The target was a winged helix-turn-helix transcriptional regulator from Myxococcia: MSQKLITAPPSNDQILQMATRLRVLGEPLRLRLVHQLLQGEFNVTALSVQLGTTQPNISKHLKVLQQNGIVTRRTHKSSAFYGIADRSVVTLCDTVRTGLGISA

The starting binder was this nanobody: EVQLLESGGGLVQPGGSLRLSCAASGRTSSIGFWAWFRQAPGKERELVSEINSSGRTKYADSVKGRFTISRDNSKNTLYLQMNSLKPEDTAVYYCNALLGLSGKWREYWGQGTLVTVSS

Here is the predicted structure of the unmutated complex.
């Protein structure tokens, strides 16, 4: 599949959006959360066990991810479940891993 | 390996309807994003609609209210219901899947099905 680069440089606002996305993903716990959510949808209780940290810490970082369009939250039987919202997050993480020589 | 096969394209008059199908073969269940893209002659391929594992959908502004994406997990099939078709919808429509299996993500494309909207 061929790729076609956008020829116009990003606007100042677009640069800030890009920088924010990268900053949000650049925090190690949030990056670990994203990688766990690539496996499936989980609630805060499951994520806290999986990542070995407290529920309030998980909730704090999930809120940041949600506010930045990286994860979505849905309610099922009064429990909130989180999943990856945007496929570009998948491709970004894969590109970074490939560039670093990290196998999936 | 997953293979995607589109069907349901054809010639239709403006205002008409078509339903596209995309049957997936191979591993049946995974976490992912399923989508329809389209490419008109001389234009870049563009996202038409996407549905993820939780059932959340996205639509290009040009098709909102006219097109509906859905997925039948039991049949491993993705659908695009296209209503109120316009000549601008003429394109080759491609099924796309970005699938996670055991933490590994792979992207798959169908061969495409032609939709022509013309009087």
């Amino acid at each position: 599949m061929s790729q076609k680069l956008i020829t116009a440089p990003p606007s100042n606002d677009q640069i800030l959006q890009m920088a924010t996305r990268l900053r949000v993903l650049g925090e190690p716990l949030r990056l670990r959360l994203v990688h766990q959510l690539l496996q499936g949808e989980f609630n805060v209780t499951a994520l806290s066990v999986q990542l070995g940290t407290t529920q309030p810490n998980i909730s704090k970082h999930l809120k940041v991810l949600q506010q930045n369009g990286i994860v979505t939250r849905r309610t099922h039987k009064s429990s909130a479940f989180y999943g990856i919202a945007d496929r570009s997050v998948v491709t970004l993480c894969d590109t970074v891993r490939t560039g670093l020589g990290i196998s999936a | 390996e997953v293979q995607l096969l589109e069907s349901g394209g054809g010639l239709v008059q403006p205002g008409g309807s078509l339903r596209l199908s995309c049957a997936a073969s191979g591993r049946t269940s995974s976490i992912g994003f399923w989508a329809w893209f389209r490419q008109a002659p001389g234009k870049e391929r563009e996202l038409v609609s996407e549905i993820n594992s939780s059932g959340r959908t996205k639509y290009a502004d040009s098709v909102k209210g006219r097109f509906t994406i859905s997925r039948d997990n039991s049949k491993n099939t993705l659908y695009l219901q296209m209503n109120s078709l316009k000549p601008e919808d003429t394109a080759v429509y491609y099924c796309n899947a970005l699938l996670g299996l055991s933490g590994k993500w792979r992207e798959y494309w169908g061969q495409g099905t032609l939709v022509t909207v013309s009087s």

Every structure and every shift in binding came from prediction, not measurement.

Let's begin with F33→Y + L98→F versus the starting nanobody: far weaker predicted binding. In the binder's CDR1, F33 had rested on target residues I84 through R87, while L98 in CDR3 lay against target R87 and V90. The new design could not be placed reliably on the target, and neither change could be blamed alone. The starting sequence remained the parent, meaning the best design so far.

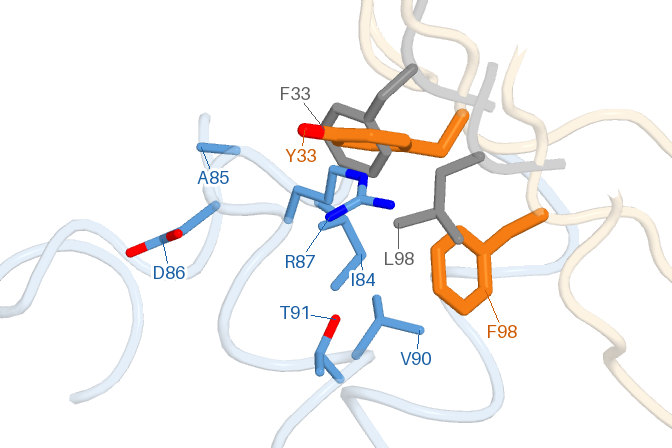
Here are F33→Y + L98→F near target I84 to R87 and V90, with old side chains gray, new ones orange and target residues blue. Here and below, any dashes link polar atoms that lie close in one sampled model; only those that persist from model to model count as bonds in the text.

Introducing S54→P + L98→V was predicted to lower binding. The binder's S54, in CDR2, had made no lasting contact, and this design also lacked a dependable bound structure. Proline may have distorted the loop, or the shorter valine may have fallen short of target R87 and V90.

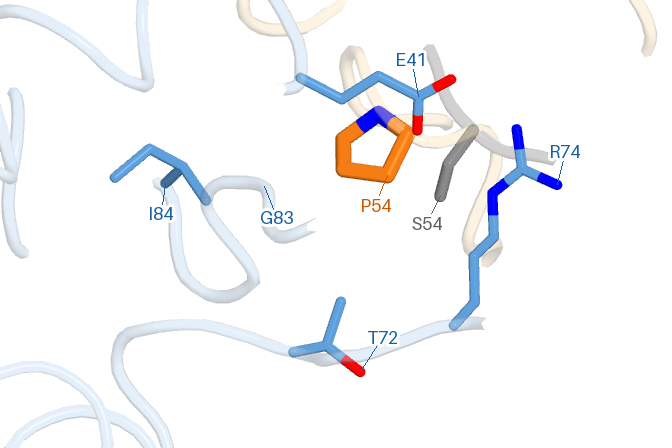
S54→P is shown with target E41, T72 and R74.

With K58→S + L98→Y, predicted affinity was retained from the parent. In CDR2, serine gave up only a glancing contact with target D86. Tyrosine kept the packing against target R87 and V90 and reached T91 too. There seemed to be room for a ring, but the pair brought no gain and was not kept.

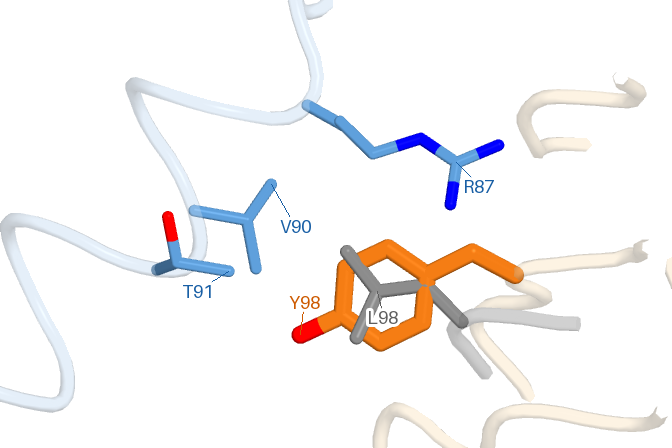
L98→Y is shown with target R87, V90 and T91.

The expected effect of G100→L was stronger binding. This CDR3 glycine had no persistent contact, whereas leucine settled against target Q39. The added packing apparently outweighed the loss of a contact between binder I31 and target G40. This design became the parent.

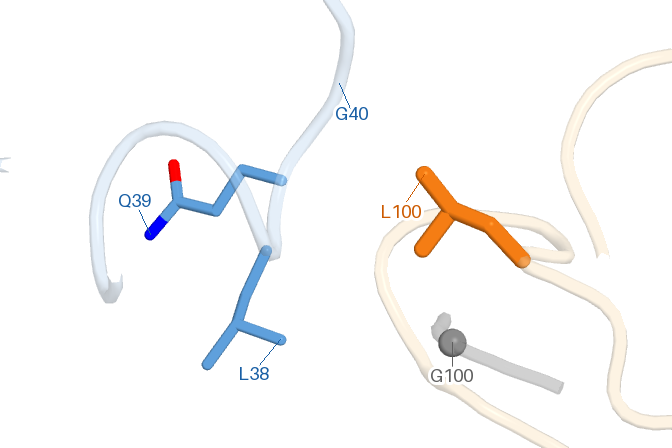
G100→L appears beside target L38, Q39 and G40.

Once S53→W was in the sequence, computed affinity was essentially unchanged. Where the CDR2 serine had held nothing steadily, tryptophan lay across target E41, T72, R74 and G83 and hydrogen-bonded to the backbone of I84. The contacts did not explain the lack of gain, and the parent stayed.

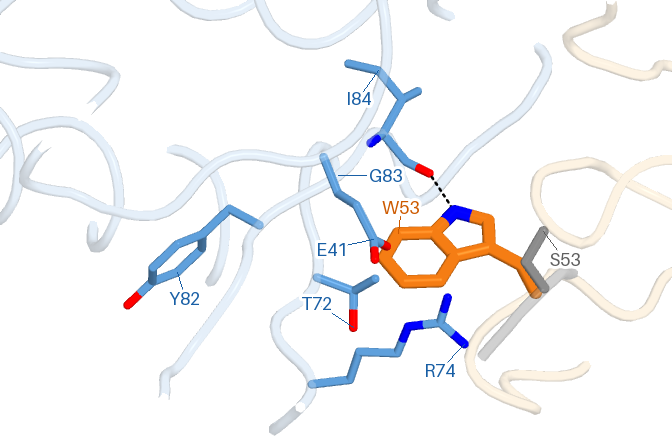
S53→W appears among target E41, T72, R74, G83 and I84.

N52→R rendered the binder far less potent in the prediction. The CDR2 asparagine had only brushed target T72 and A85, and with arginine no convincing complex emerged. A long, charged side chain may have been hard to accommodate there.

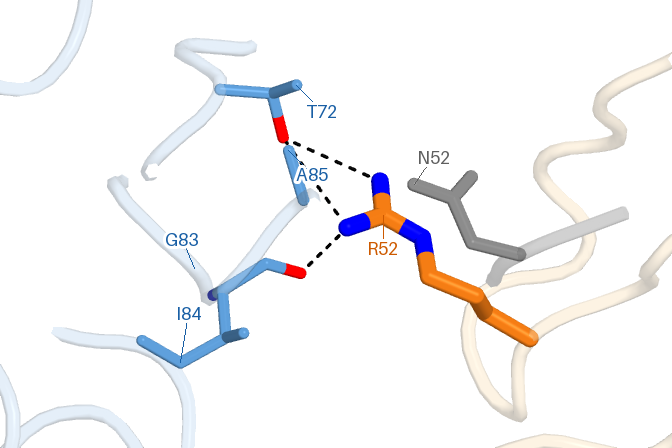
Here is N52→R with target T72, G83, I84 and A85.

Next, F33→I + L100→Y versus the parent: far weaker modelled binding. The changes replaced the ring lying on target I84 through R87 and the leucine touching target Q39. With no trustworthy structure for the result, either could have been responsible.

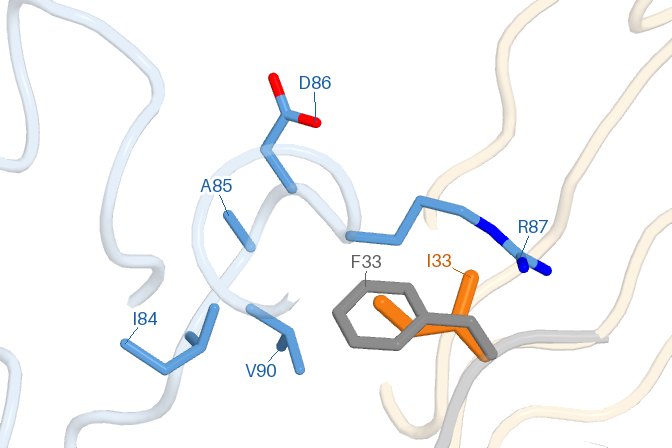
F33→I is laid onto the parent's pose beside target I84 to R87 and V90.

Introducing N96→P was predicted to lower binding sharply. At the base of CDR3, N96 had hydrogen-bonded to target R87. Proline's side chain cannot make that bond, and its ring may also have strained the backbone, although the bound arrangement was too uncertain to tell.

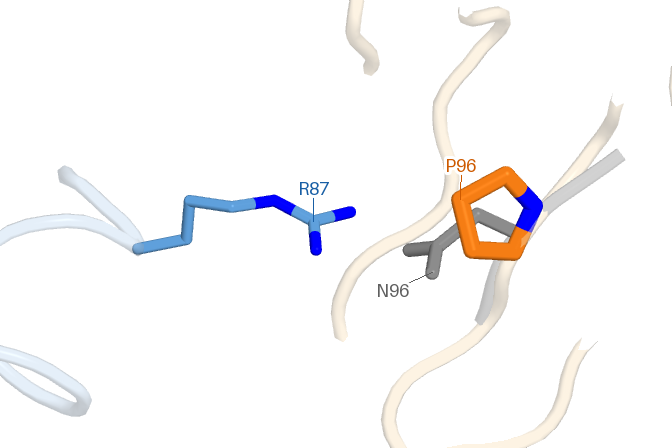
N96→P is overlaid on the parent's pose next to target R87.

With I31→Y + W105→F, predicted affinity improved greatly over the parent. In CDR1, I31 had simply leaned on target E41. Tyrosine packed against target G40, E41 and G83 and hydrogen-bonded to the backbone of L37 and I84. In CDR3, phenylalanine kept tryptophan's packing against target L38 and V90 but lost its hydrogen bond to the L38 backbone. Elsewhere, binder S54 gained packing against target T72, and binder E50 came near the like-charged target D86.

A ring tipped with a hydroxyl plausibly suited that exposed backbone, but the two changes were not tested apart. Both went into the new parent.

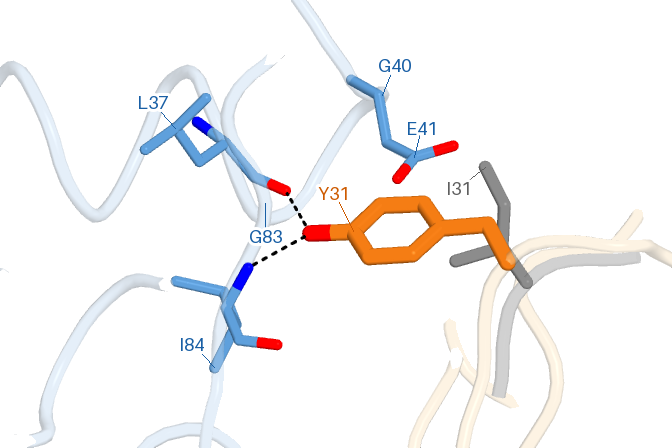
I31→Y is shown with target L37, G40, E41, G83 and I84.

The expected effect of N52→R, now on this parent, was weaker binding. Asparagine and arginine both hydrogen-bonded to the backbone of target A85, but the neighboring binder S54 lost its hydrogen bond and packing with target T72. Arginine may have nudged CDR2 out of place, even though the like-charge encounter between binder E50 and target D86 disappeared.

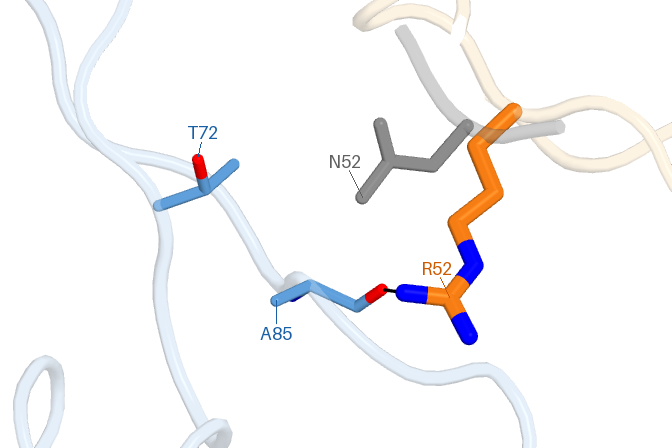
N52→R appears with target T72 and A85.

Once L98→E was in the sequence, computed affinity was lower. Glutamate still lay against target R87 and even formed a salt bridge with it, but the contact with target V90 was gone. The new charge pair apparently could not make up for the lost nonpolar packing.

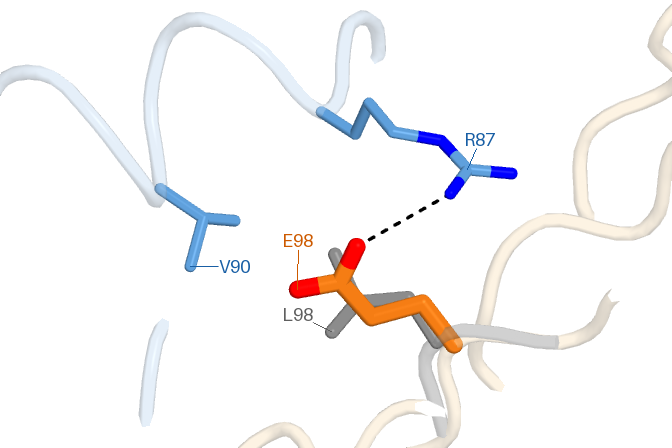
Here is L98→E beside target R87 and V90.

F33→I + L98→F rendered the binder far less potent, as modelled. Isoleucine kept target A85 through R87 but no longer reached I84, while phenylalanine added target T91 to leucine's contacts. Binder F37 and N52 gained packing against target R87 and A85, respectively. However, binder E50 lost its salt bridge to target R87, and binder F105 let go of target V90. The extra packing seemed a poor trade for those losses.

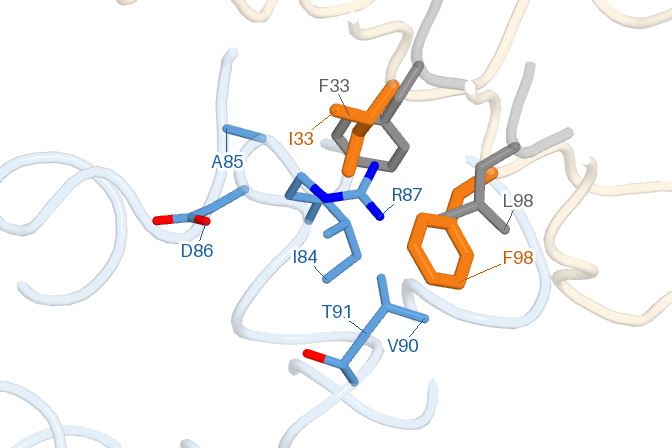
F33→I + L98→F are shown with target I84 to R87, V90 and T91.

Then A35→Y versus the parent: weaker predicted binding. The small CDR1 alanine had only grazed target R87. Tyrosine pressed against it, and binder F33 gained target V90, but binder E50 lost both its packing and its salt bridge with that arginine. The ring probably displaced a better partner.

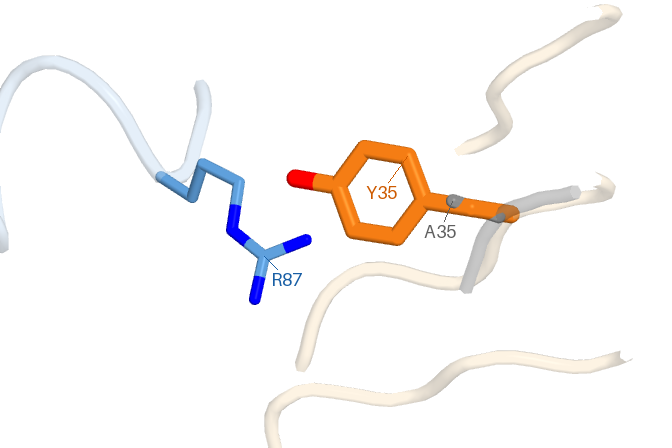
A35→Y appears next to target R87.

Introducing S53→W + L99→I was predicted to raise binding. Tryptophan preserved the hydrogen bond from the binder's backbone to target R74, spread over target E41, T72, R73, R74, Y82 and G83, and hydrogen-bonded to the I84 backbone. Binder R56 took over the hydrogen bond to target T72 as binder S54 lost contact. Position 99, in CDR3, had no stable contact before or after.

Why had tryptophan been neutral earlier? Perhaps binder Y31, touching the same patch, now helped seat it, though an indirect effect of I99 was also possible. Both changes were carried forward.

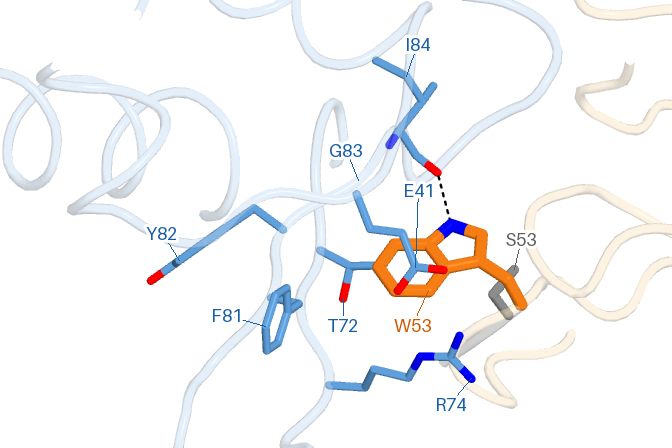
S53→W is shown among target E41, T72, R74, Y82, G83 and I84.

With Y31→N + W53→S, predicted affinity was greatly diminished versus the parent. Both smaller residues merely skimmed target E41 and R74, without the rings' broad packing or hydrogen bonds to the target backbone. The binder shifted, its L100 picking up target G40 and its R56 losing the bond to target T72. That suggested the two rings together had anchored this side of the interface.

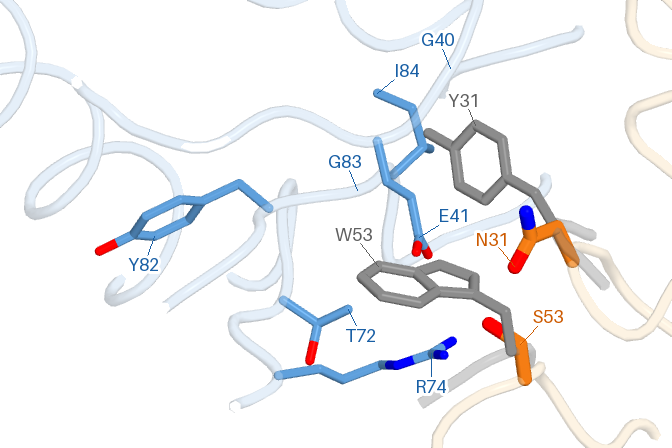
Here are Y31→N + W53→S with target G40, E41, R74, G83 and I84.

The expected effect of E50→H + N96→A was far weaker binding. E50 in CDR2 and N96 in CDR3 had both held target R87, through a salt bridge and a hydrogen bond respectively. No reliable complex emerged, plausibly because histidine lacked the negative charge and alanine the polar group.

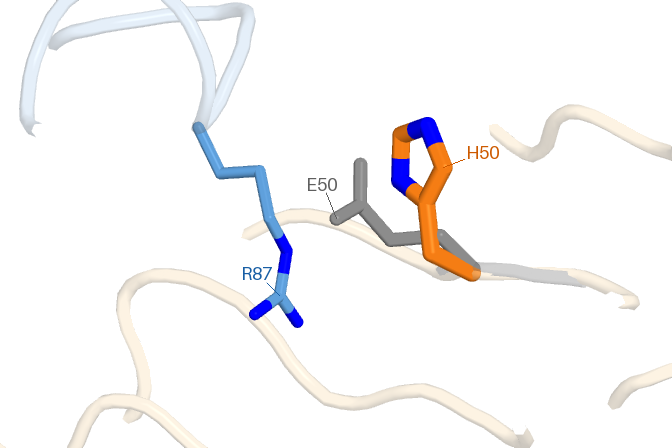
E50→H is placed on the parent's pose beside target R87.

So the best design carried I31→Y + S53→W + L99→I + G100→L + W105→F. It had a confidently modelled interface and was predicted to bind far better than the start: EVQLLESGGGLVQPGGSLRLSCAASGRTSSYGFWAWFRQAPGKERELVSEINWSGRTKYADSVKGRFTISRDNSKNTLYLQMNSLKPEDTAVYYCNALILLSGKFREYWGQGTLVTVSS

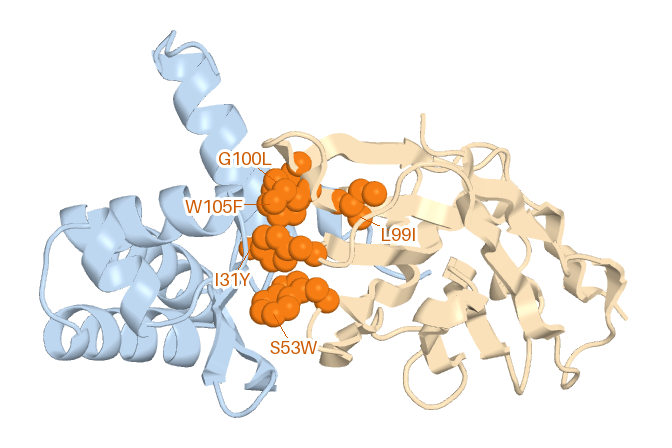
In the whole final complex, the target is pale blue, the binder pale orange, and side chains differing from the start are orange spheres.

What, then, did this target want from a binder? The predictions favored aromatic side chains able to hydrogen-bond at binder positions 31 and 53, covering target E41 and G83 and reaching the backbone of I84. Around target R87, they favored keeping the binder's acidic E50 and E107 and polar N96, with F33 alongside. They also favored nonpolar packing, with binder L98 and F105 against target V90, F105 also against target L38, and binder L100 against target Q39.

As for what to avoid in the binder, the predictions went against arginine at 52, proline at 96, glutamate at 98 and a bulky tyrosine at 35. Every design replacing F33 also fared badly, though always with a second change present. Above all, they favored new contacts that left the existing hold on target R87 and V90 intact.